The target is a DUF2577 family protein from Lysinibacillus.

Target sequence: MATKPAIPKEGSGSSRLIGSIRAVGYNAGGTLKAATITSEHPNLKVLLDVDTLEIDDDIIICNPHLLPYTETVRINGQEATIEYDSKLKAGVRVLVFEPEHQQQLYVLSLSDK

Starting minibinder sequence: SYYDELKNLVIKFLKAESEKDDEYYLNKIAELFDLMSKEGIVKLGRWLNLFEAEDQNGVERTYYLKVKKLDDSYKVEIAAGKEKYEIVIKKQ

A model of the two together, with the target as the first chain:
């Protein structure tokens, strides 16, 4: 694709600061964003609503309870293993945190919207 | 800072109106990103959240940069909103 992204408005660096004052994540140099899972574990991809950018697994850090994990429990004194599948299937809505000047995107939780 | 310098170069690239100026700024962007990578500040081939800004319509956008090093070239990707610009440029 040869189309350049939109040219930022002059002085628009200050709009980042204004946005940060309105949201805690902006004061910490990051934002909370809604997103959709477009490819499931182990090749996760995330599509951000506002930016429409699909982000690869290389920089995605997930709450581990959203990924496959196991628990050991005791039932009547006997150990048993519970295996949980990934919750991050294609089409699933998530809340993400995205820090500025970093190469990480944090998938925090499922989202009902 | 490196981030401020990189941001300024990306903005100059976005404003550039000729292929010659495009290539000049893209080379500067790739070289600076590569330098930052050699210093351990960024990793090649991974998206960097570079800056946030409003576009001309007042829409907040996050500007992302990814630079991958190839044998004799760089692959540079710049994205914001629904637009992604992608090019392979020969190393200077």
């Amino acid at each position: 694709m040869a189309t350049k992204p939109a040219i930022p408005k002059e002085g628009s660096g200050s709009s980042r600061l204004i946005g940060s004052i309105r949201a805690v994540g902006y004061n910490a140099g990051g934002t909370l964003k809604a997103a959709t899972i477009t490819s499931e574990h182990p090749n996760l991809k995330v599509l951000l609503d506002v930016d429409t950018l699909e982000i690869d697994d290389d920089i995605i850090i997930c709450n581990p309870h959203l990924l496959p994990y196991t628990e050991t429990v005791r039932i009547n004194g006997q150990e048993a293993t519970i295996e949980y599948d990934s919750k991050l299937k294609a089409g699933v809505r998530v809340l993400v945190f995205e820090p500025e000047h970093q190469q990480q995107l944090y998938v925090l939780s499922l989202s009902d919207k | 800072s490196y981030y401020d310098e990189l941001k300024n170069l990306v903005i100059k690239f976005l404003k550039a109106e000729s292929e010659k100026d495009d290539e000049y700024y893209l080379n500067k962007i790739a070289e600076l990103f590569d330098l930052m990578s050699k210093e351990g500040i960024v990793k090649l081939g991974r998206w960097l959240n570079l800056f946030e800004a409003e576009d001309q319509n007042g829409v907040e956008r996050t500007y992302y940069l990814k630079v991958k090093k190839l044998d004799d070239s760089y692959k540079v990707e710049i994205a914001a909103g629904k637009e992604k610009y992608e090019i392979v440029i020969k190393k200077q």

Every structure and outcome here is a computed prediction, and none has been measured in an experiment.

What happens when the binder takes the swaps L48V and E54W, both in its first strand?

Result: Predicted affinity decreases, and the starting design remains the incumbent, the best so far. The shorter Val48 still touches the target's His101 and Gln103 but lets go of Gln102. Trp54 keeps the backbone pairing with the target's Lys9, but gives up the glutamate's salt bridge to it and lies against Ser14 instead of Ser12. Either loss could account for the decline.

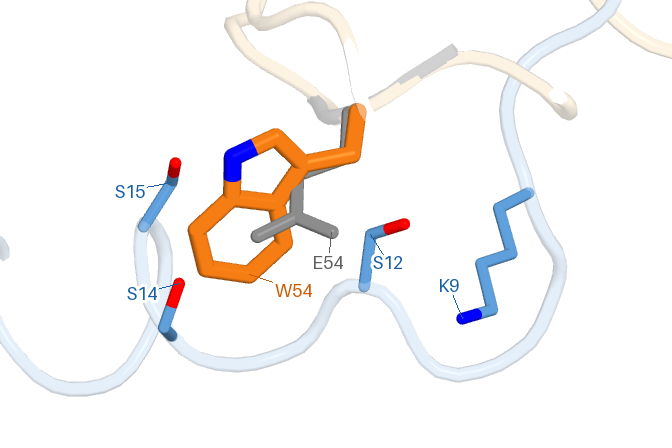
E54W, with the old side chain in gray, the new one in orange, and target residues Lys9, Ser12, Ser14 and Ser15 in blue. These views use one predicted model apiece and draw its polar contacts as dashes; the discussion ignores those that don't recur across predictions.

How does the binder respond to L14M, A16W and E52I?

Result: The combination is predicted to be neutral, so the incumbent stays. Met14, in the first helix, adds the target's Ile7 to its contact with Pro5, while Trp16 loses the backbone hydrogen bond that alanine made to Lys4. Ile52 trades a salt bridge with the target's Arg16 for packing against Gly30 and Thr31. Gains and losses may simply cancel.

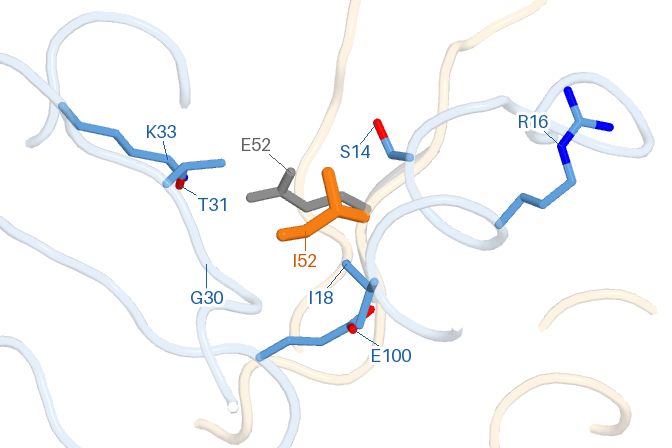
E52I among target residues including Arg16, Gly30 and Thr31.

What about N49T and Y64R, in the binder's first and second strands?

Result: The pair comes out ahead in the prediction and becomes the incumbent. Thr49 preserves the backbone pairing with the target's His101 and Gln102, and adds a hydrogen bond to Glu98 and contact with Pro99. Where Tyr64 hydrogen-bonded to the target's Lys33, Asp51 and Glu98, arginine forms salt bridges with the two acids. Matching their charge plausibly outweighs sitting near the positive Lys33, though the two swaps cannot be credited separately.

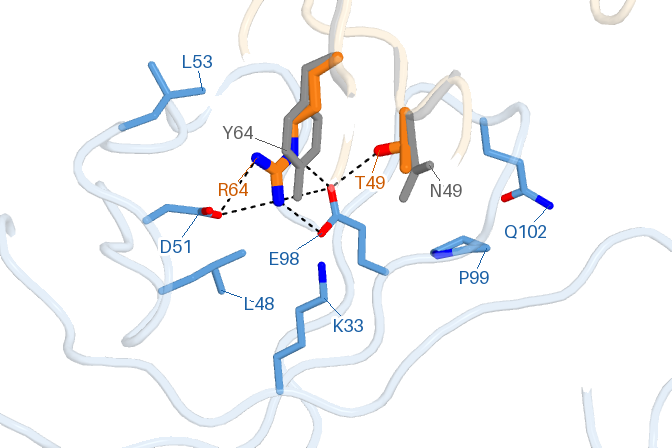
Y64R and N49T with target residues including Lys33, Asp51, Glu98 and Pro99.

Where do F13M, K43M and F51V take the design?

Result: Far behind in the prediction, with no reliable binding pose, so the swaps are dropped. In the incumbent, Phe13 rests on the target's Lys4, Phe51 rests on Pro8, and the backbone of Lys43 bonds to Gln103. Removing both aromatic rings could weaken the hold on the target's N-terminal stretch or loosen the binder's own core, but there are no dependable new contacts to judge by.

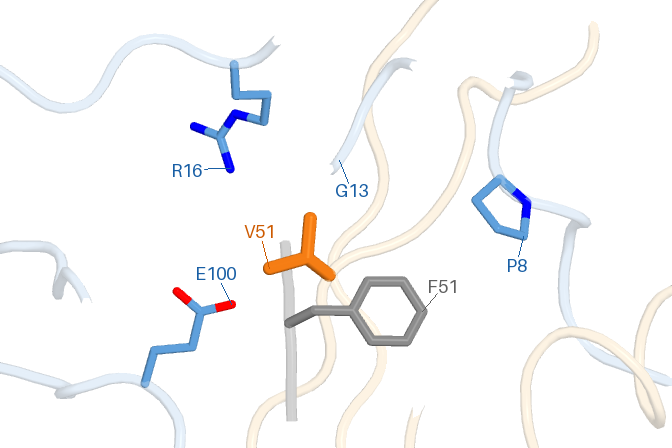
F51V laid onto the earlier design's pose, near target residues Pro8, Gly13, Arg16 and Glu100.

Suppose two binder positions become phenylalanine, through W47F and D55F. What follows?

Result: The change is computed to be strongly unfavorable and is not kept. The incumbent's Trp47 lies against the target's Leu53, and its Asp55 against Ala6. One swap shrinks a hydrophobic surface and the other replaces a small acid with a bulky ring. The variant cannot be placed with confidence, so which matters more is unknown.

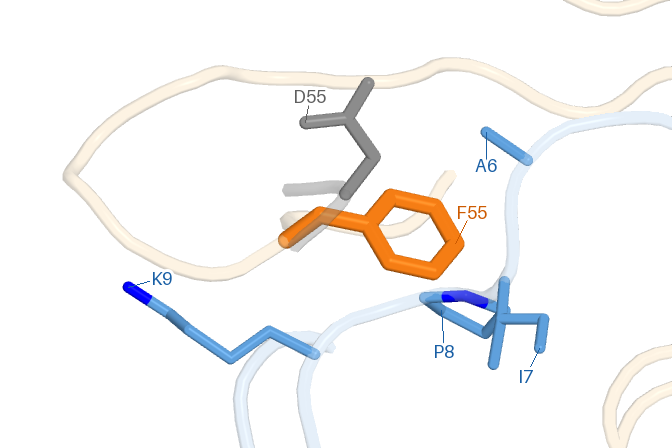
D55F laid onto the earlier design's pose, beside target residues Ala6, Ile7, Pro8 and Lys9.

What is the effect of E52S with Q56E?

Result: Predicted affinity is essentially unchanged, and the incumbent holds. By now the binder's Glu52 engages the target's Thr31 and Lys33, and serine exchanges those contacts for a backbone hydrogen bond to Glu100. In the nearby binder loop, Gln56 bonded to the backbone of the target's Ile7 and Pro8, whereas glutamate only grazes Ile7 and Lys9. A gain at one site might be hiding a loss at the other.

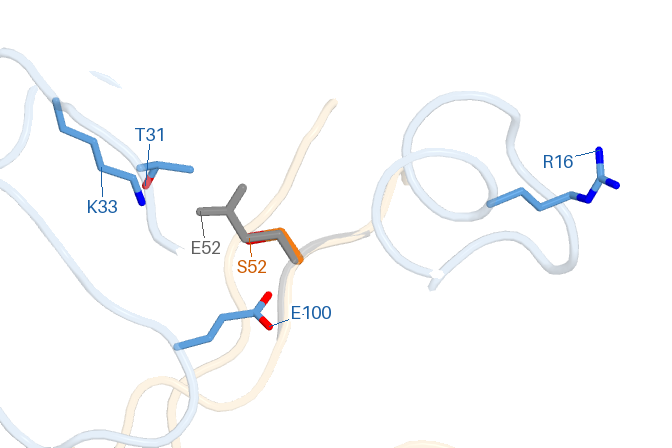
E52S with target residues Arg16, Thr31, Lys33 and Glu100.

How do the conservative swaps Y3F and I78V fare?

Result: They tie with the incumbent by the score and are left out. Lacking a hydroxyl, the binder's Phe3 cannot hydrogen-bond to the backbone of the target's His101, but its ring still lies against that residue. Position 78 only brushes the target's Pro5, whether it is isoleucine or valine. The hydroxyl bond appears to be dispensable.

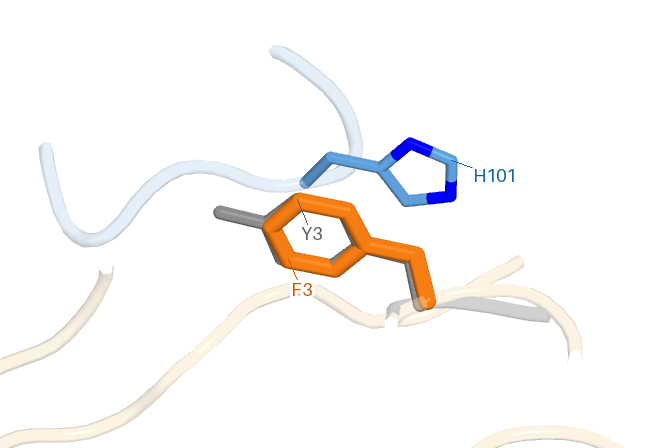
Y3F beside the target's His101.

What do V42A and E52N do together?

Result: Predicted affinity increases, and this design takes over as incumbent. Ala42, in a binder loop, keeps little of valine's contact with the target's Gln103. Asn52 leaves the target's Thr31 and Lys33 and hydrogen-bonds to Glu100 through both backbone and side chain. An amide can donate a bond to this acid, which glutamate would tend to repel. Since isoleucine and serine brought no gain in their combinations, the benefit may lie in that bond more than in removing the charge, though V42A could also contribute.

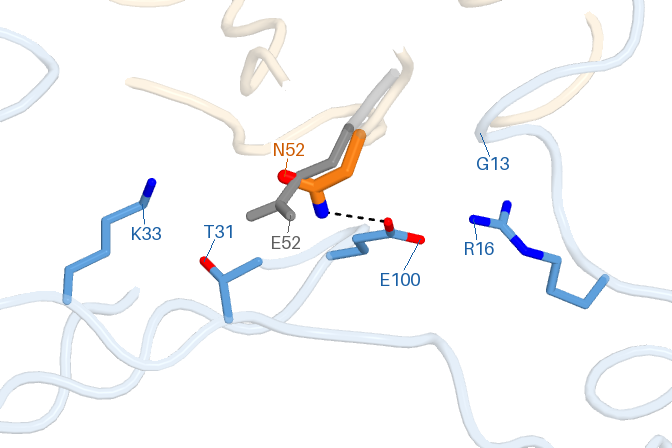
E52N with target residues including Thr31, Lys33 and Glu100.

What comes of T62E and G81A?

Result: The pair is predicted to be severely deleterious, yielding no trustworthy pose, and is discarded. The incumbent's Thr62, in the second strand, hydrogen-bonds to the target's Lys33, and its Gly81 lies at the fringe of Asp51. Glutamate might pair with that lysine, but it also brings negative charge toward an acidic region. Alanine might strain a loop that relies on glycine's flexibility. Both explanations are conjecture.

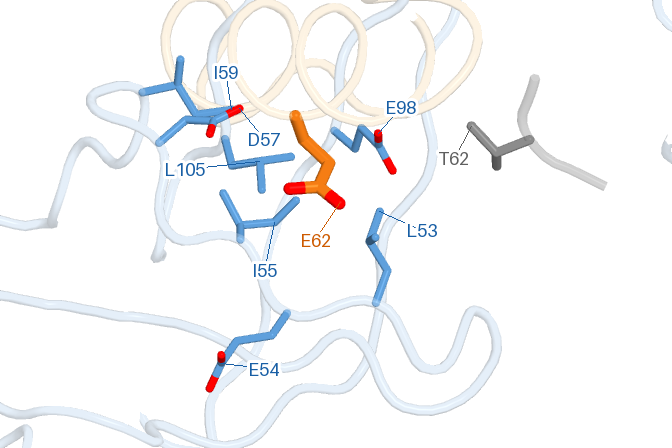
T62E laid onto the earlier design's pose, with target residues including Leu53, Glu54, Asp57 and Glu98.

How does the design fare with L14A and R64V?

Result: It is much inferior by the score, and the incumbent stands. Ala14 touches the target's Ile7 but loses leucine's contact with Pro5. Val64 is too short to do more than skim the target's Leu53 and Glu98, and the salt bridges to Asp51 and Glu98 disappear. Those lost charge pairs are a likely cost, though the truncated leucine may share the blame.

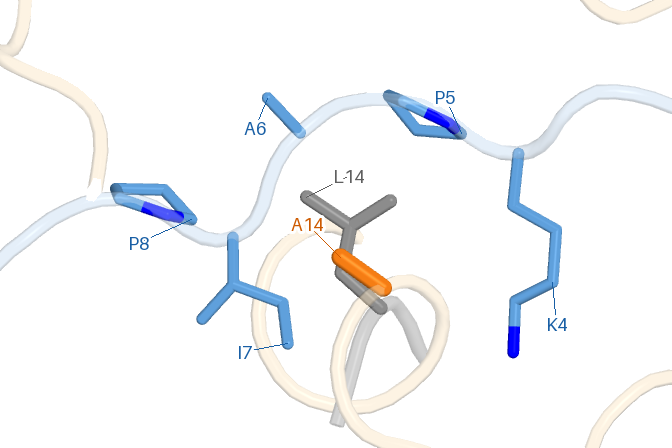
L14A alongside the target's Lys4, Pro5, Ala6, Ile7 and Pro8.

And if the binder receives T49D and R61K?

Result: Predicted affinity decreases sharply, no convincing pose emerges, and neither swap is retained. The incumbent's Thr49 hydrogen-bonds to the target's Glu98 and lies against Glu100, so an aspartate there would plausibly be repelled by both. R61K keeps the charge of a binder residue that touches the target's Ala6. It looks the milder swap, but is not tested alone.

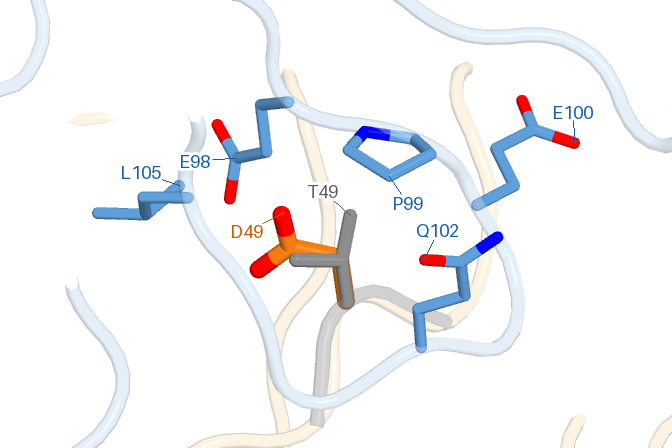
T49D laid onto the earlier design's pose, with target residues including Glu98, Pro99 and Glu100.

What changes with K69E, A79T and K82R?

Result: The trio is computed to be favorable and is carried forward as the incumbent. The contacts do not explain why. Binder positions 69 and 79 have no lasting contact with the target before or after, and Arg82 lies against the target's Asp51 just as lysine did. An effect on the binder's own fold is possible, since threonine generally suits a strand such as the one holding position 79.

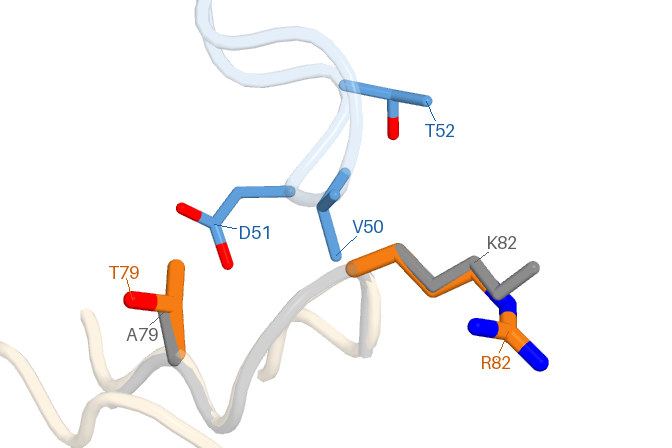
K82R and A79T with target residues Val50, Asp51 and Thr52.

What if two binder arginines are replaced, by R46A and R64M?

Result: The variant comes out far behind in the prediction and is set aside. Ala46 retains the backbone bond to the target's Gln103 but no longer reaches Asp58 or Ile59. Met64 packs against the target's Leu53 and Glu98 without forming salt bridges. As with valine, an uncharged residue at 64 accompanies a large loss, which suggests that packing cannot replace the charge. The loss at 46 may add to it.

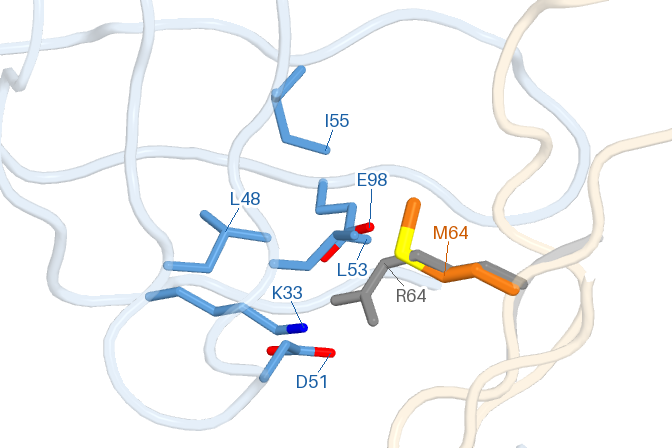
R64M with target residues including Lys33, Asp51, Leu53 and Glu98.

How do N52H, D55Q and R61I play out?

Result: They are predicted to be highly deleterious, so the incumbent is unchanged. No credible pose is found. The swaps replace the binder's Asn52, which bonds to the target's Glu100, along with Asp55 and Arg61, which both touch Ala6. Positions 55 and 61 have each figured in an earlier collapse, hinting that this corner is sensitive, but always alongside other swaps.

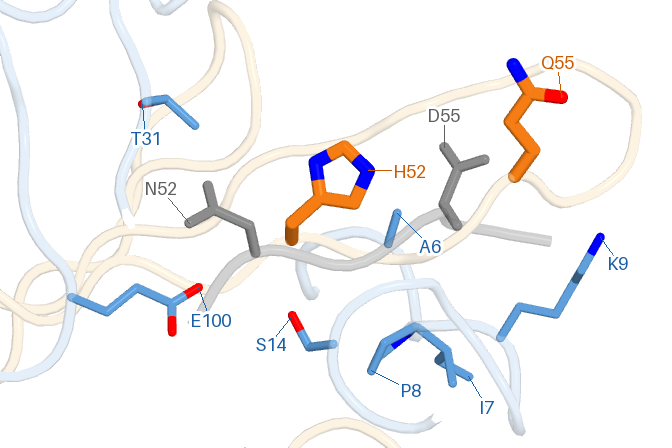
N52H and D55Q laid onto the earlier design's pose, with target residues including Ala6, Lys9 and Glu100.

What is the outcome of K28Q and N57D?

Result: The prediction scarcely moves, and the swaps are not adopted. Binder position 28 is in the second helix and 57 is in a loop, and neither holds a stable contact with the target in either form. Making the binder more negative at these sites seems to matter little.

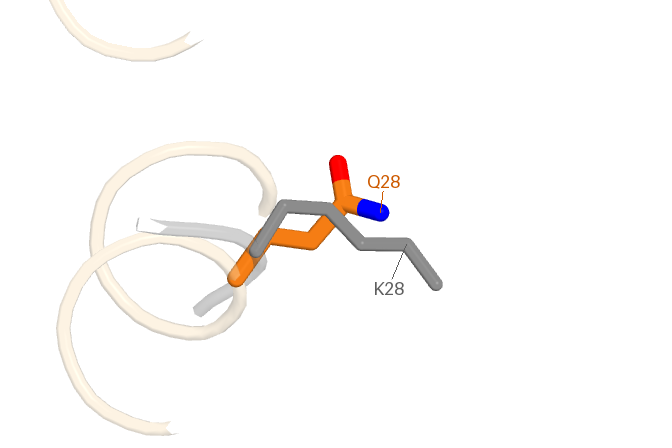
K28Q, with no target residue near enough to be drawn.

What happens with K15A, A42Y and T49H?

Result: This design is inferior by the score and does not replace the incumbent. Ala15 loses lysine's salt bridge to the target's Glu10 and most of its contact with Ile7. Tyr42 gains packing on the target's His101 and Gln103, plus a bond to the His101 backbone, while the binder's Leu50 loses its own bond to His101. His49 keeps the strand pairing, but bonds to the backbone of the target's Glu98 and Pro99 in place of threonine's bond to the Glu98 side chain. The new contacts apparently do not repay the lost ones.

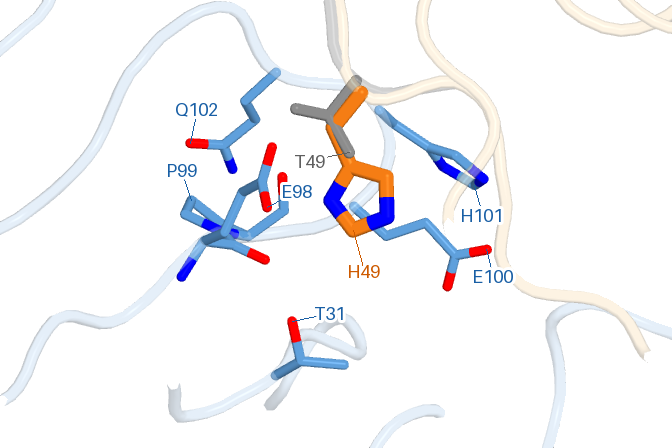
T49H with target residues including Glu98, Pro99, Glu100 and His101.

What if T49N and R64Y restore the binder's starting residues at those positions?

Result: The reversal is computed to be very unfavorable and is rejected. Asn49 keeps the backbone pairing but loses the hydrogen bond to the target's Glu98. Tyr64 hydrogen-bonds to the target's Lys33 and Glu98 and packs on Asp51 and Leu53, yet cannot form salt bridges. The binder's Asn52 also loses its backbone bond to Glu100. This supports the value of Thr49 and Arg64 as a pair, without dividing the credit.

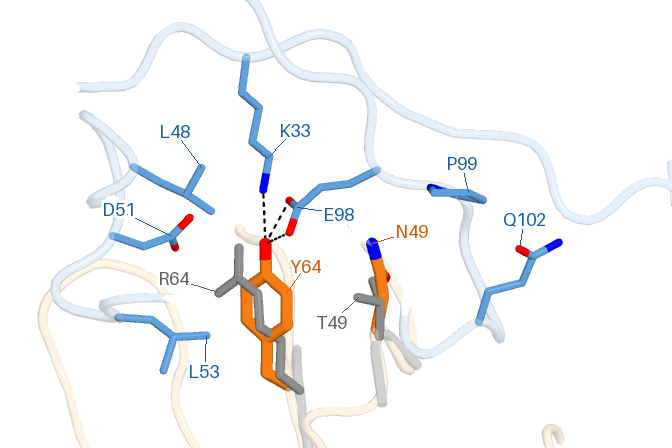
T49N and R64Y with target residues including Lys33, Asp51, Leu53 and Glu98.

How about V59E with K84H?

Result: The pair is predicted to be neutral, leaving the incumbent in place. Binder position 59 makes no persistent contact with the target as valine or glutamate. Lys84 only grazed the target's Thr3 and Pro5, and histidine loses even that. Both positions seem peripheral to the interface.

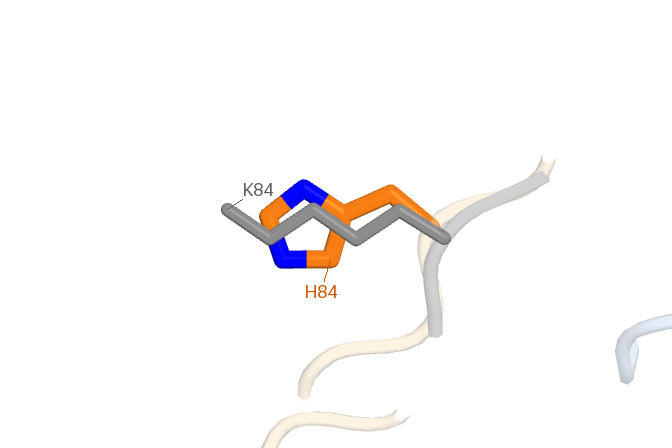
K84H, with no target residue within drawing range.

What do F51Y and Y85L bring?

Result: The variant finishes level with the incumbent in the prediction and is not taken up. The binder's Tyr51 covers the target's Pro8 as phenylalanine did. Since valine here belonged to a variant that lost its pose, the ring may be what counts. Leu85, in the fourth strand, keeps contact with the target's Ala2 and Pro5 but not Lys4. New binder contacts with the target's Asp57 and Asp58 bring no net gain.

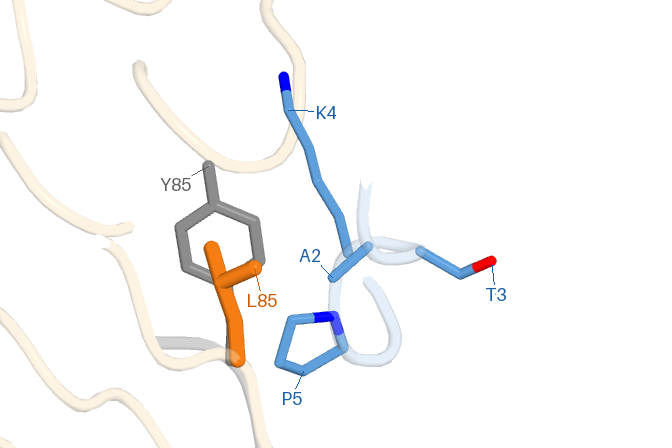
Y85L with target residues Ala2, Thr3, Lys4 and Pro5.

The best design overall is the incumbent from the twelfth step, carrying V42A, N49T, E52N, Y64R, K69E, A79T and K82R. It is far superior to the starting design by the score, and its interface is modelled with confidence.

Final minibinder sequence: SYYDELKNLVIKFLKAESEKDDEYYLNKIAELFDLMSKEGIAKLGRWLTLFNAEDQNGVERTYRLKVKELDDSYKVEITAGREKYEIVIKKQ

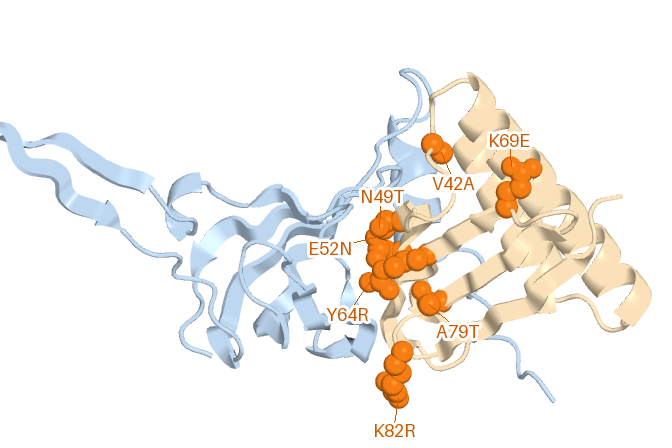
The final complex, with the target in pale blue, the binder in pale orange, and side chains that differ from the start as orange spheres.

So what does this target want from a binder? The predictions favor a first strand that pairs through its backbone with the target's His101, Gln102 and Lys9, and side chains that complement the acidic patch of Asp51, Glu98 and Glu100. On the binder, that means a long, positive arginine at 64 and compact, neutral hydrogen-bond donors nearby, threonine at 49 and asparagine at 52.

Along the target's N-terminal stretch, the predictions favor keeping rings at binder positions 13 and 51 against Lys4 and Pro8, and a sizeable hydrophobic residue at 14 against Pro5. The binder's Lys15 and Glu54 supply salt bridges to Glu10 and Lys9, while its Arg46, Trp47 and Leu48 cover the target's Ile59, Leu53 and Gln102, respectively. Binder positions 28, 57, 59 and 84 appear tolerant.

The predictions argue against an uncharged residue at binder position 64 or an acid at 49, and suggest caution at 55, 61, 62 and 81. Every step combines swaps, so these preferences for individual positions remain inferences.